The target is a thioredoxin-like fold domain-containing protein from Photobacterium.

Target sequence: MIKKKITATLFASMFLFPCLSVNAESGGNTHSILQTTKSTALQQVLTSFGDIAIKIPADDKETNSIVMLYDNQCKYCNEFLMNIPTLTSNGITVYVMPFLNHGVYTPESKSMYLAWSTSKPLTSLLSKQFPSQPDPKIAERIFEFTKYAQNQLNVTKTPYLLLENGEFIDGLVSPYNLITYLKSAS

Starting minibinder: SLLSPEDRRAFREFLREAFGLDVSDDDDSEWRRRWRDEDGPDPRDALREHRRERDRRNGRDPDDDD

Computed backbone of the complex, before any changes:
């Protein structure tokens, strides 16, 4: 009687196990959670840097959100700021992120570090009322975000918008066109 | 932290030069969210008021919708 059939079955099982060890799925449980939650640049920025965001919420029910990279030395950034009330009246929340497009070590960057160190950074910028010194922890976070946006998001100019669908808009856009686009993409 | 030790040192030197701020390495790690409720206008209200003031200087109708 042939006893080798049992041995041959064990060899086949051993070859199948090495192929199946790819499902060393202790990582699979963690990987499935992380892989199903692939994040957009908007989500990454808010998760990692939301502590320095200015949240400007929608007036009523939020239907959309955007992240806006802002430099107060940029004329078009300040023009976009004046359009934000039109956006929020249309269900769009805006997160304003400080981005030092004129450089992180420059005289031009000083007002951004100072304004963000207050409890109301936009009020500080709009009234041109600044403290004499920044909060060093806030200033470091602004520096970190600026380097992150330059190196990981390849941002080179402002205003720069991150959208919920993972797209971006590089430059000034009219509030009407932005509202129409966000509503059609949702 | 996303900063290298060299970048952090250079940035702290900038803070000293630009603001006269002396930042120690034993940083107080008690960070508080800067956007907590404090007295002062909502950022939407601040932007609306500033836009109204600009429009008044330019002679525009101040009750137009935003």
């Amino acid at each position: 009687m042939i006893k080798k059939k049992i041995t041959a079955t064990l060899f086949a099982s051993m070859f199948l196990f090495p192929c199946l060890s790819v499902n060393a799925e202790s990582g699979g449980n963690t990987h499935s959670i992380l892989q199903t939650t692939k994040s957009t640049a908007l989500q990454q920025v808010l998760t990692s840097f939301g502590d320095i965001a200015i949240k400007i919420p929608a007036d009523d029910k939020e239907t959309n959100s955007i992240v806006m990279l802002y430099d107060n030395q940029c004329k078009y950034c300040n023009e976009f700021l004046m359009n934000i009330p039109t956006l929020t009246s249309n269900g769009i929340t805006v997160y304003v992120m400080p981005f030092l497009n004129h450089g992180v070590y420059t005289p031009e960057s000083k007002s951004m570090y100072l304004a963000w160190s207050t409890s109301k950074p936009l009020t500080s910028l709009l009234s041109k009322q600044f403290p004499s010194q920044p909060d060093p922890k806030i200033a470091e976070r602004i520096f970190e975000f600026t380097k992150y946006a330059q190196n990981q998001l390849n941002v080179t100019k402002t205003p720069y918008l991150l959208l919920e669908n993972g797209e971006f808009i590089d430059g000034l856009v009219s509030p009407y066109n932005l509202i129409t686009y966000l509503k059609s993409a949702s | 932290s996303l900063l290298s030790p060299e970048d952090r040192r250079a940035f702290r030197e900038f803070l000293r030069e630009a603001f006269g701020l002396d930042v120690s390495d034993d940083d107080d790690s008690e960070w508080r969210r800067r956007w907590r409720d404090e007295d002062g206008p909502d950022p939407r209200d601040a932007l609306r008021e500033h836009r109204r003031e600009r429009d008044r200087r330019n002679g525009r109708d101040p009750d137009d919708d935003d």

Every structure here, and every gain, loss or tie, is computed rather than measured.

Problem: Is S1K/R33H/R51Y a predicted gain, loss or tie? Binder Ser1 grazes target Glu144, Arg33 has no steady partner, and Arg51 hydrogen-bonds to target Met82 and Thr86.

Solution: A large loss, with no reliable pose. Losing Arg51's bonds may contribute, but the swaps cannot be separated.

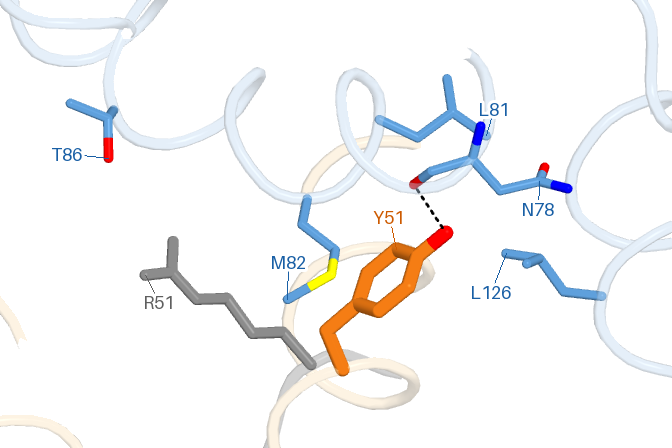
R51Y near target Met82 and Thr86, with the old side chain gray, the new orange and target residues blue. Dashes in these pictures mark polar contacts in a single prediction; some don't hold up in repeat predictions, and the text doesn't count them.

Problem: Does R12N/F19V/L47F make a better or worse binder? Binder Arg12 lacks steady contacts, Phe19 lies against target Lys110, Tyr113, Leu114 and Pro134, and Leu47 against target Leu81, Ile84 and Pro85.

Solution: A far worse one, by prediction. No convincing complex forms, perhaps because two hydrophobic anchors change shape together.

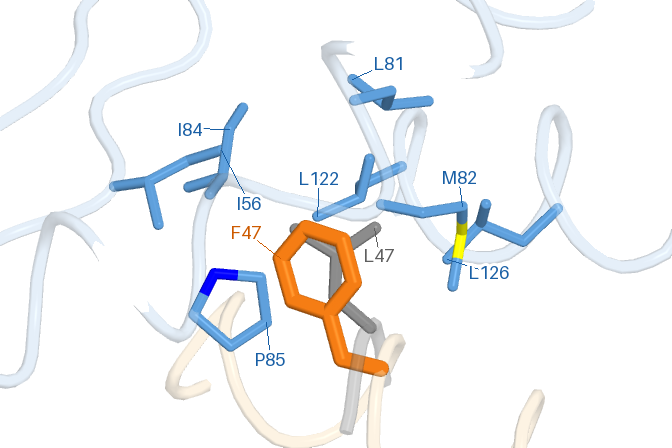
L47F beside target Leu81, Ile84 and Pro85.

Problem: Will E38Q/L47M/R54Y strengthen engagement? Besides Leu47, this changes binder Glu38, hydrogen-bonded to target Ser119, and Arg54, which brushes target Met82.

Solution: No, predicted binding is weaker. Without a trustworthy pose, the cause stays open.

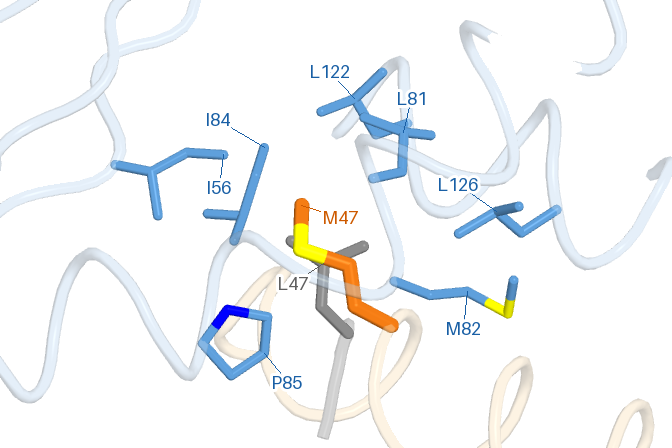
L47M beside target Leu81, Ile84 and Pro85.

Problem: Does R8K/D28S/R48Q push affinity up or down? Binder Arg8 and Arg48 form salt bridges with target Glu140 and Asp59, respectively; Asp28 skims target Lys137.

Solution: Down, in the prediction, and the pose is uncertain. Neutral glutamine cannot keep Arg48's charge pairing, one possible cause.

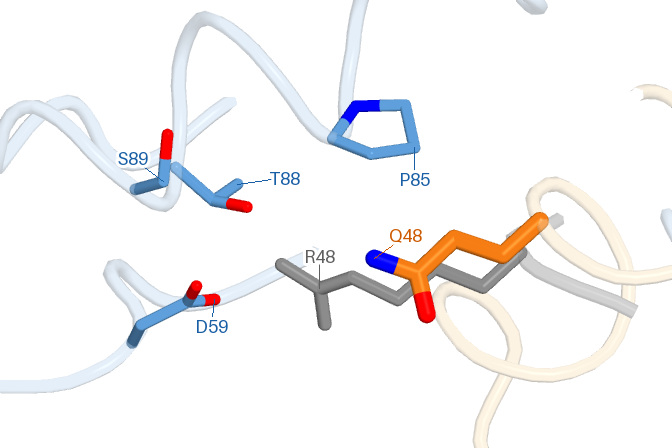
R48Q near target Asp59 and Pro85.

Problem: Does binding survive F14Y/E30P/W31Y intact? Binder Phe14 rests on target Tyr105 and Tyr113, Glu30 has no steady partner, and Trp31 rests on target Lys137 and Ile138.

Solution: Yes, it is predicted to improve, and this becomes the incumbent, the best design so far. Tyr14 keeps the same neighbours, while Tyr31 adds target Asp51 and Arg141. Tyrosine may suit that charged rim, or Pro30 may stiffen the binder's loop.

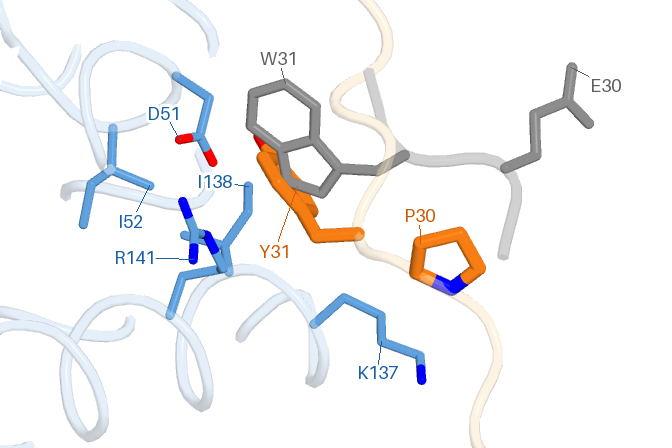
W31Y/E30P with target Asp51, Lys137, Ile138 and Arg141.

Problem: Would S29D disrupt binding? Binder Ser29 hydrogen-bonds to target Lys137 through both backbone and side chain.

Solution: Yes, modelled binding weakens. Asp29 hardly reaches the lysine, and binder Asp27 loses its salt bridge to it. Loop geometry seems to matter more than added negative charge.

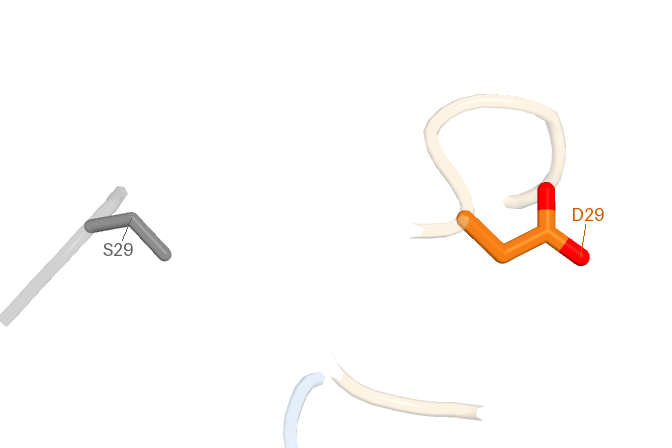
S29D, with no target residue close enough to draw.

Problem: Is R8Y a gain, a loss or neutral? Binder Arg8, in the first helix, leans on target Glu140.

Solution: A predicted loss. Tyr8 keeps that contact and hydrogen-bonds to target Glu144, but binder Leu2 loses its own bond there. This acidic patch may prefer arginine's charge and reach.

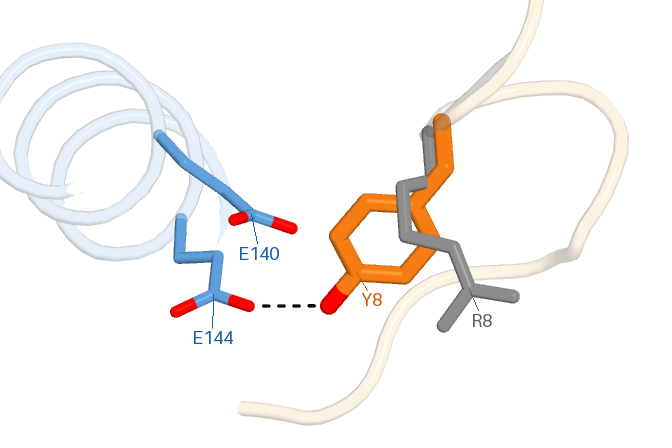
R8Y with target Glu140 and Glu144.

Problem: Does A18T/D37W/L47P leave a better or worse binder? Binder Ala18 and Asp37 graze target Lys110 and Ser119, respectively; Leu47 now nestles among target Ile56, Leu81, Ile84, Pro85, Leu122 and Leu126.

Solution: A much worse one, as computed, and the pose shifts. Thr18 meets target Lys110 and Trp37 finds target Lys55 and Pro57, but Pro47 largely vacates the hydrophobic patch. Proline probably also distorts the binder's second helix.

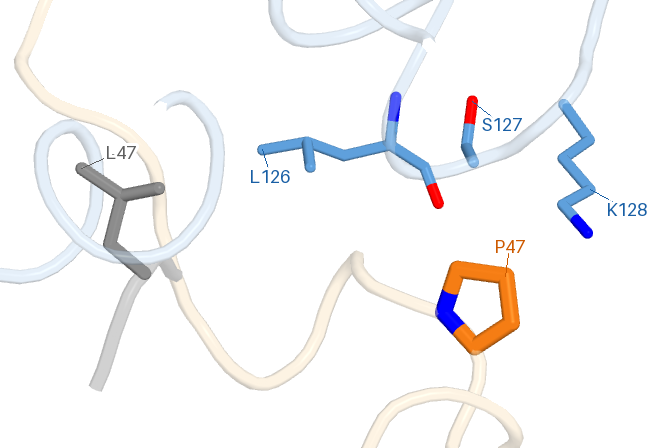
L47P near target Leu126, Ser127 and Lys128.

Problem: Will D7E/R36D/P41E tighten the binder's hold? Its Asp7 only brushes target Tyr105 and Phe143, Arg36 target Ser119, and Pro41 target Thr123.

Solution: Yes, predicted binding strengthens, giving a new incumbent. The longer Glu7 forms a salt bridge with target Lys147, Glu41 hydrogen-bonds to target Ser119, Leu122 and Thr123, and Asp36 has no steady contact. Either glutamate could explain the gain.

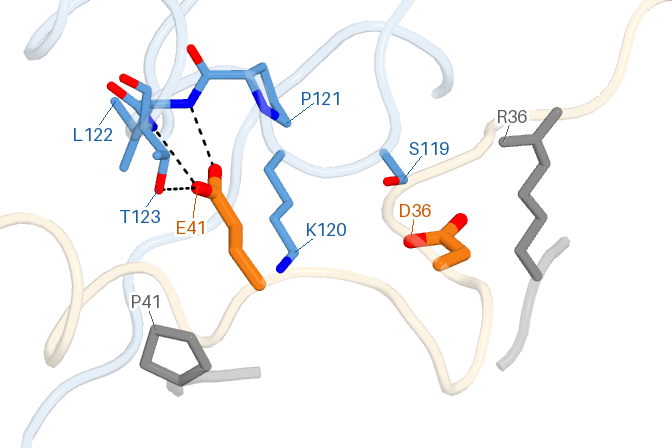
P41E/R36D beside target Ser119 through Thr123.

Problem: Which way does L21I move affinity? Binder Leu21, in a loop, covers target Gln133, Pro134 and Pro136.

Solution: Neither way, the prediction suggests, so the incumbent stays. Ile21 covers the same residues, consistent with a surface that accepts either shape.

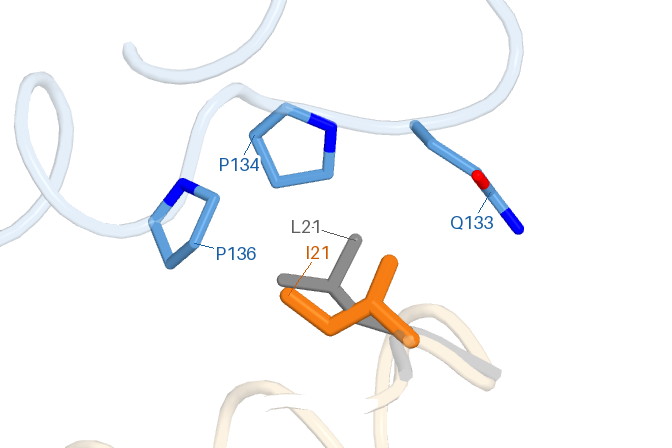
L21I against target Gln133, Pro134 and Pro136.

Problem: Does binding come through R33Y/H50V/R54F intact? Binder Arg33 now hydrogen-bonds to the backbone of target Gly50, Asp51 and Ala53. His50 touches target Met82 and Leu126, and Arg54 skims that methionine.

Solution: No, it is predicted to weaken. Phe54 settles on target Met82, but Val50 keeps only Leu126 and Tyr33 has no steady partner. Arginine's lost hydrogen bonds are a plausible cause.

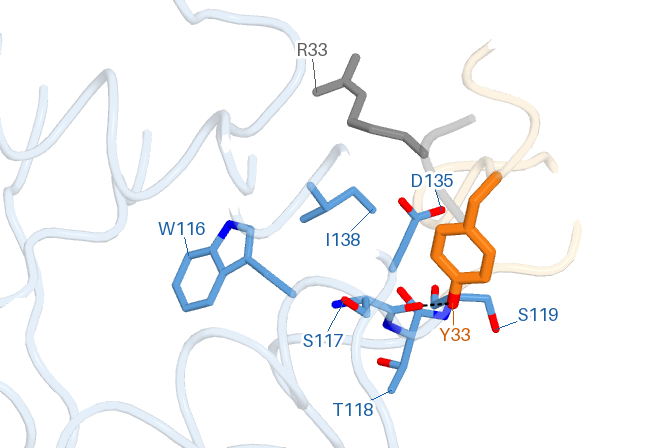
R33Y near target Trp116, Ser119 and Ile138.

Problem: Would R44F disturb binding? Binder Arg44 pairs with target Asp59 and hydrogen-bonds to the backbone of target Ala58 and Asp59.

Solution: Yes, computed binding falls. Phe44 turns to target Ile56, Ile84, Pro85, Leu122 and Leu126, but this hydrophobic packing apparently cannot replace the polar anchor.

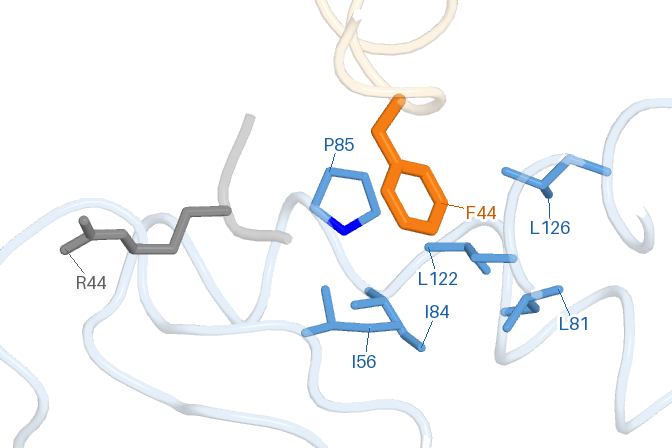
R44F among target Ile56, Ile84, Pro85, Leu122 and Leu126.

Problem: Gain, loss or neutral for L2I/L3H/F19T? Binder Leu2 touches target Glu144, Lys147 and Tyr148, Leu3 target Phe143 and Glu144, and Phe19 the target patch around Tyr113.

Solution: A large predicted loss, with a shifted pose. Ile2 moves to target Glu140 and Phe143, His3 disengages, and Thr19 only skims its surroundings. Stripping hydrophobic bulk from both ends of the first helix probably unseats it.

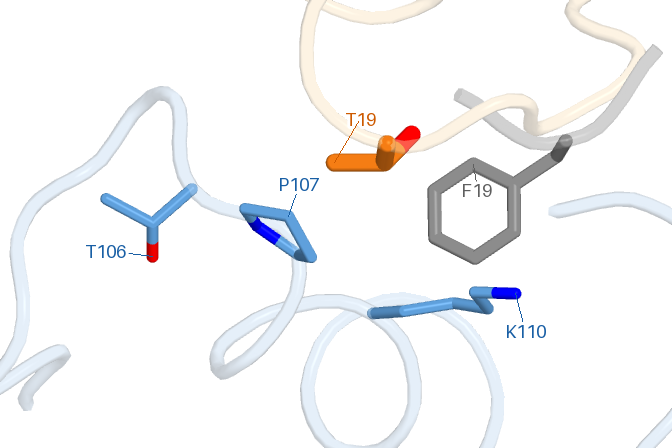
F19T near target Thr106, Pro107 and Lys110.

Problem: Is the binder better or worse with Y14F/P30R/H50A? Its Tyr14 rests on target Tyr105 and hydrogen-bonds to target Thr106, Pro30 lacks steady contacts, and His50 touches target Met82 and Leu126.

Solution: Neither; predicted binding is comparable and the incumbent stands. Phe14 and Ala50 retain the packing, and Arg30 brushes target Asp135. Unless effects cancel, the hydroxyl, proline and histidine are dispensable.

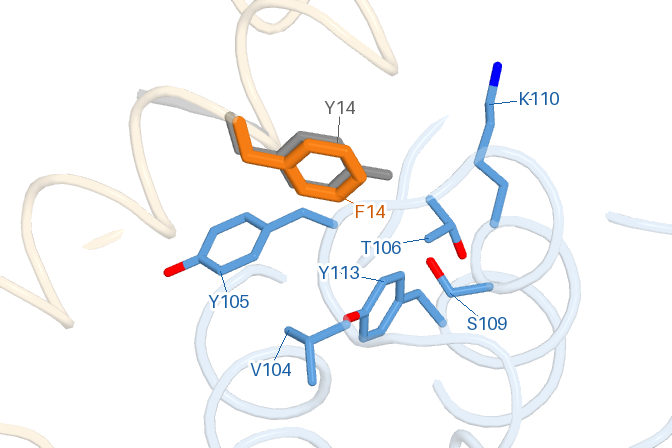
Y14F beside target Tyr105, Thr106 and Tyr113.

Problem: Will F19Y/L21A/L47V engage the target more strongly? Binder Phe19 and Leu21 flank target Pro134, while Leu47 sits on target Ile56, Leu81, Ile84 and Leu122.

Solution: No, less strongly in the model. Tyr19 loses target Leu114 and Gln133, Ala21 keeps only Pro134, and Val47 meets only Met82. Thinner hydrophobic coverage is the likely cost.

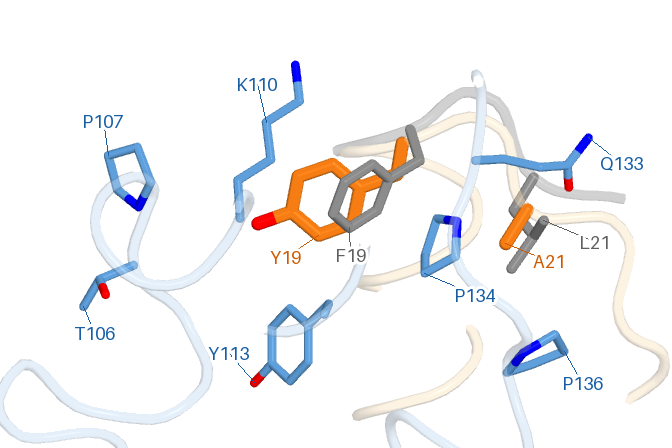
F19Y/L21A near target Lys110, Tyr113 and Pro134.

Problem: Does P43A raise or lower affinity? Binder Pro43, early in the second helix, touches target Ile56.

Solution: It raises predicted affinity and becomes the incumbent. Ala43 itself makes only glancing contacts, but binder Arg44 gains packing on target Ile56 and a hydrogen bond to target Pro57's backbone. Removing proline may let the helix seat better.

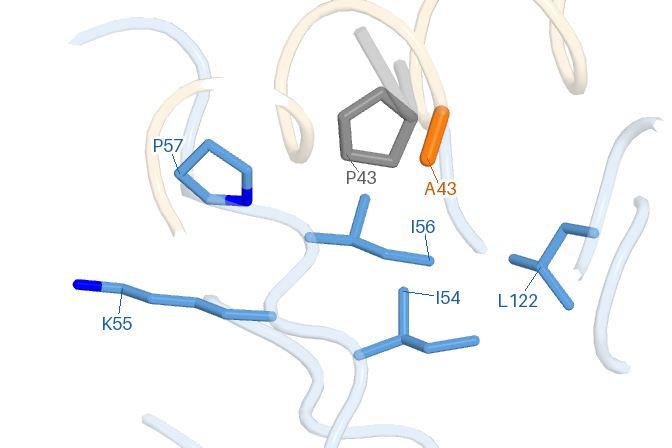
P43A near target Ile54, Ile56 and Leu122.

The best design carries D7E/F14Y/E30P/W31Y/R36D/P41E/P43A. It is predicted to bind far better than the start, with a confidently modelled interface, although Glu41's earlier contacts no longer appear.

Final sequence: SLLSPEERRAFREYLREAFGLDVSDDDDSPYRRRWDDEDGEDARDALREHRRERDRRNGRDPDDDD

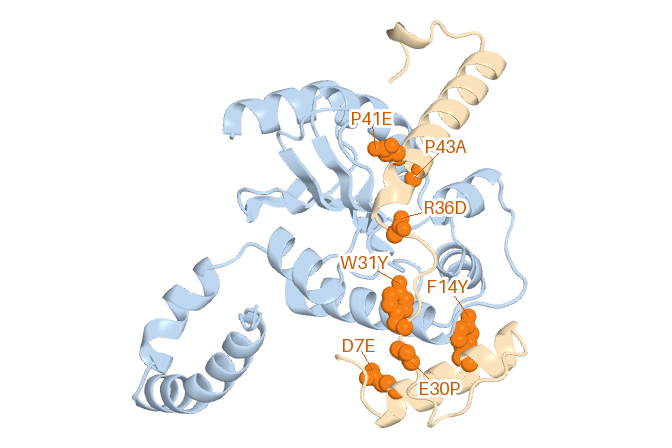
The final complex, target pale blue and binder pale orange, with changed side chains as orange spheres.

The predictions favor hydrophobic anchors edged by polar contacts. Binder Phe11 and Phe19 cover the target face around Tyr113, Leu3 meets target Phe143, and leucine or isoleucine at 21 covers target Pro136. Binder Trp35 lies by target Ile54 and Trp116, and Leu47 on target Leu81, Ile84 and Pro85. Every design replacing Phe19 or Leu47 fared worse, though always alongside other swaps.

Around these anchors, the predictions favor binder Arg8 facing target Glu140, Arg44 and Arg48 facing target Asp59, Glu7 facing target Lys147, and Ser29 and Tyr31 beside target Lys137. Alanine suits binder position 43 better than proline. Avoid aromatics in place of Arg8 or Arg44, aspartate at 29, and probably smaller anchors or proline within the second helix.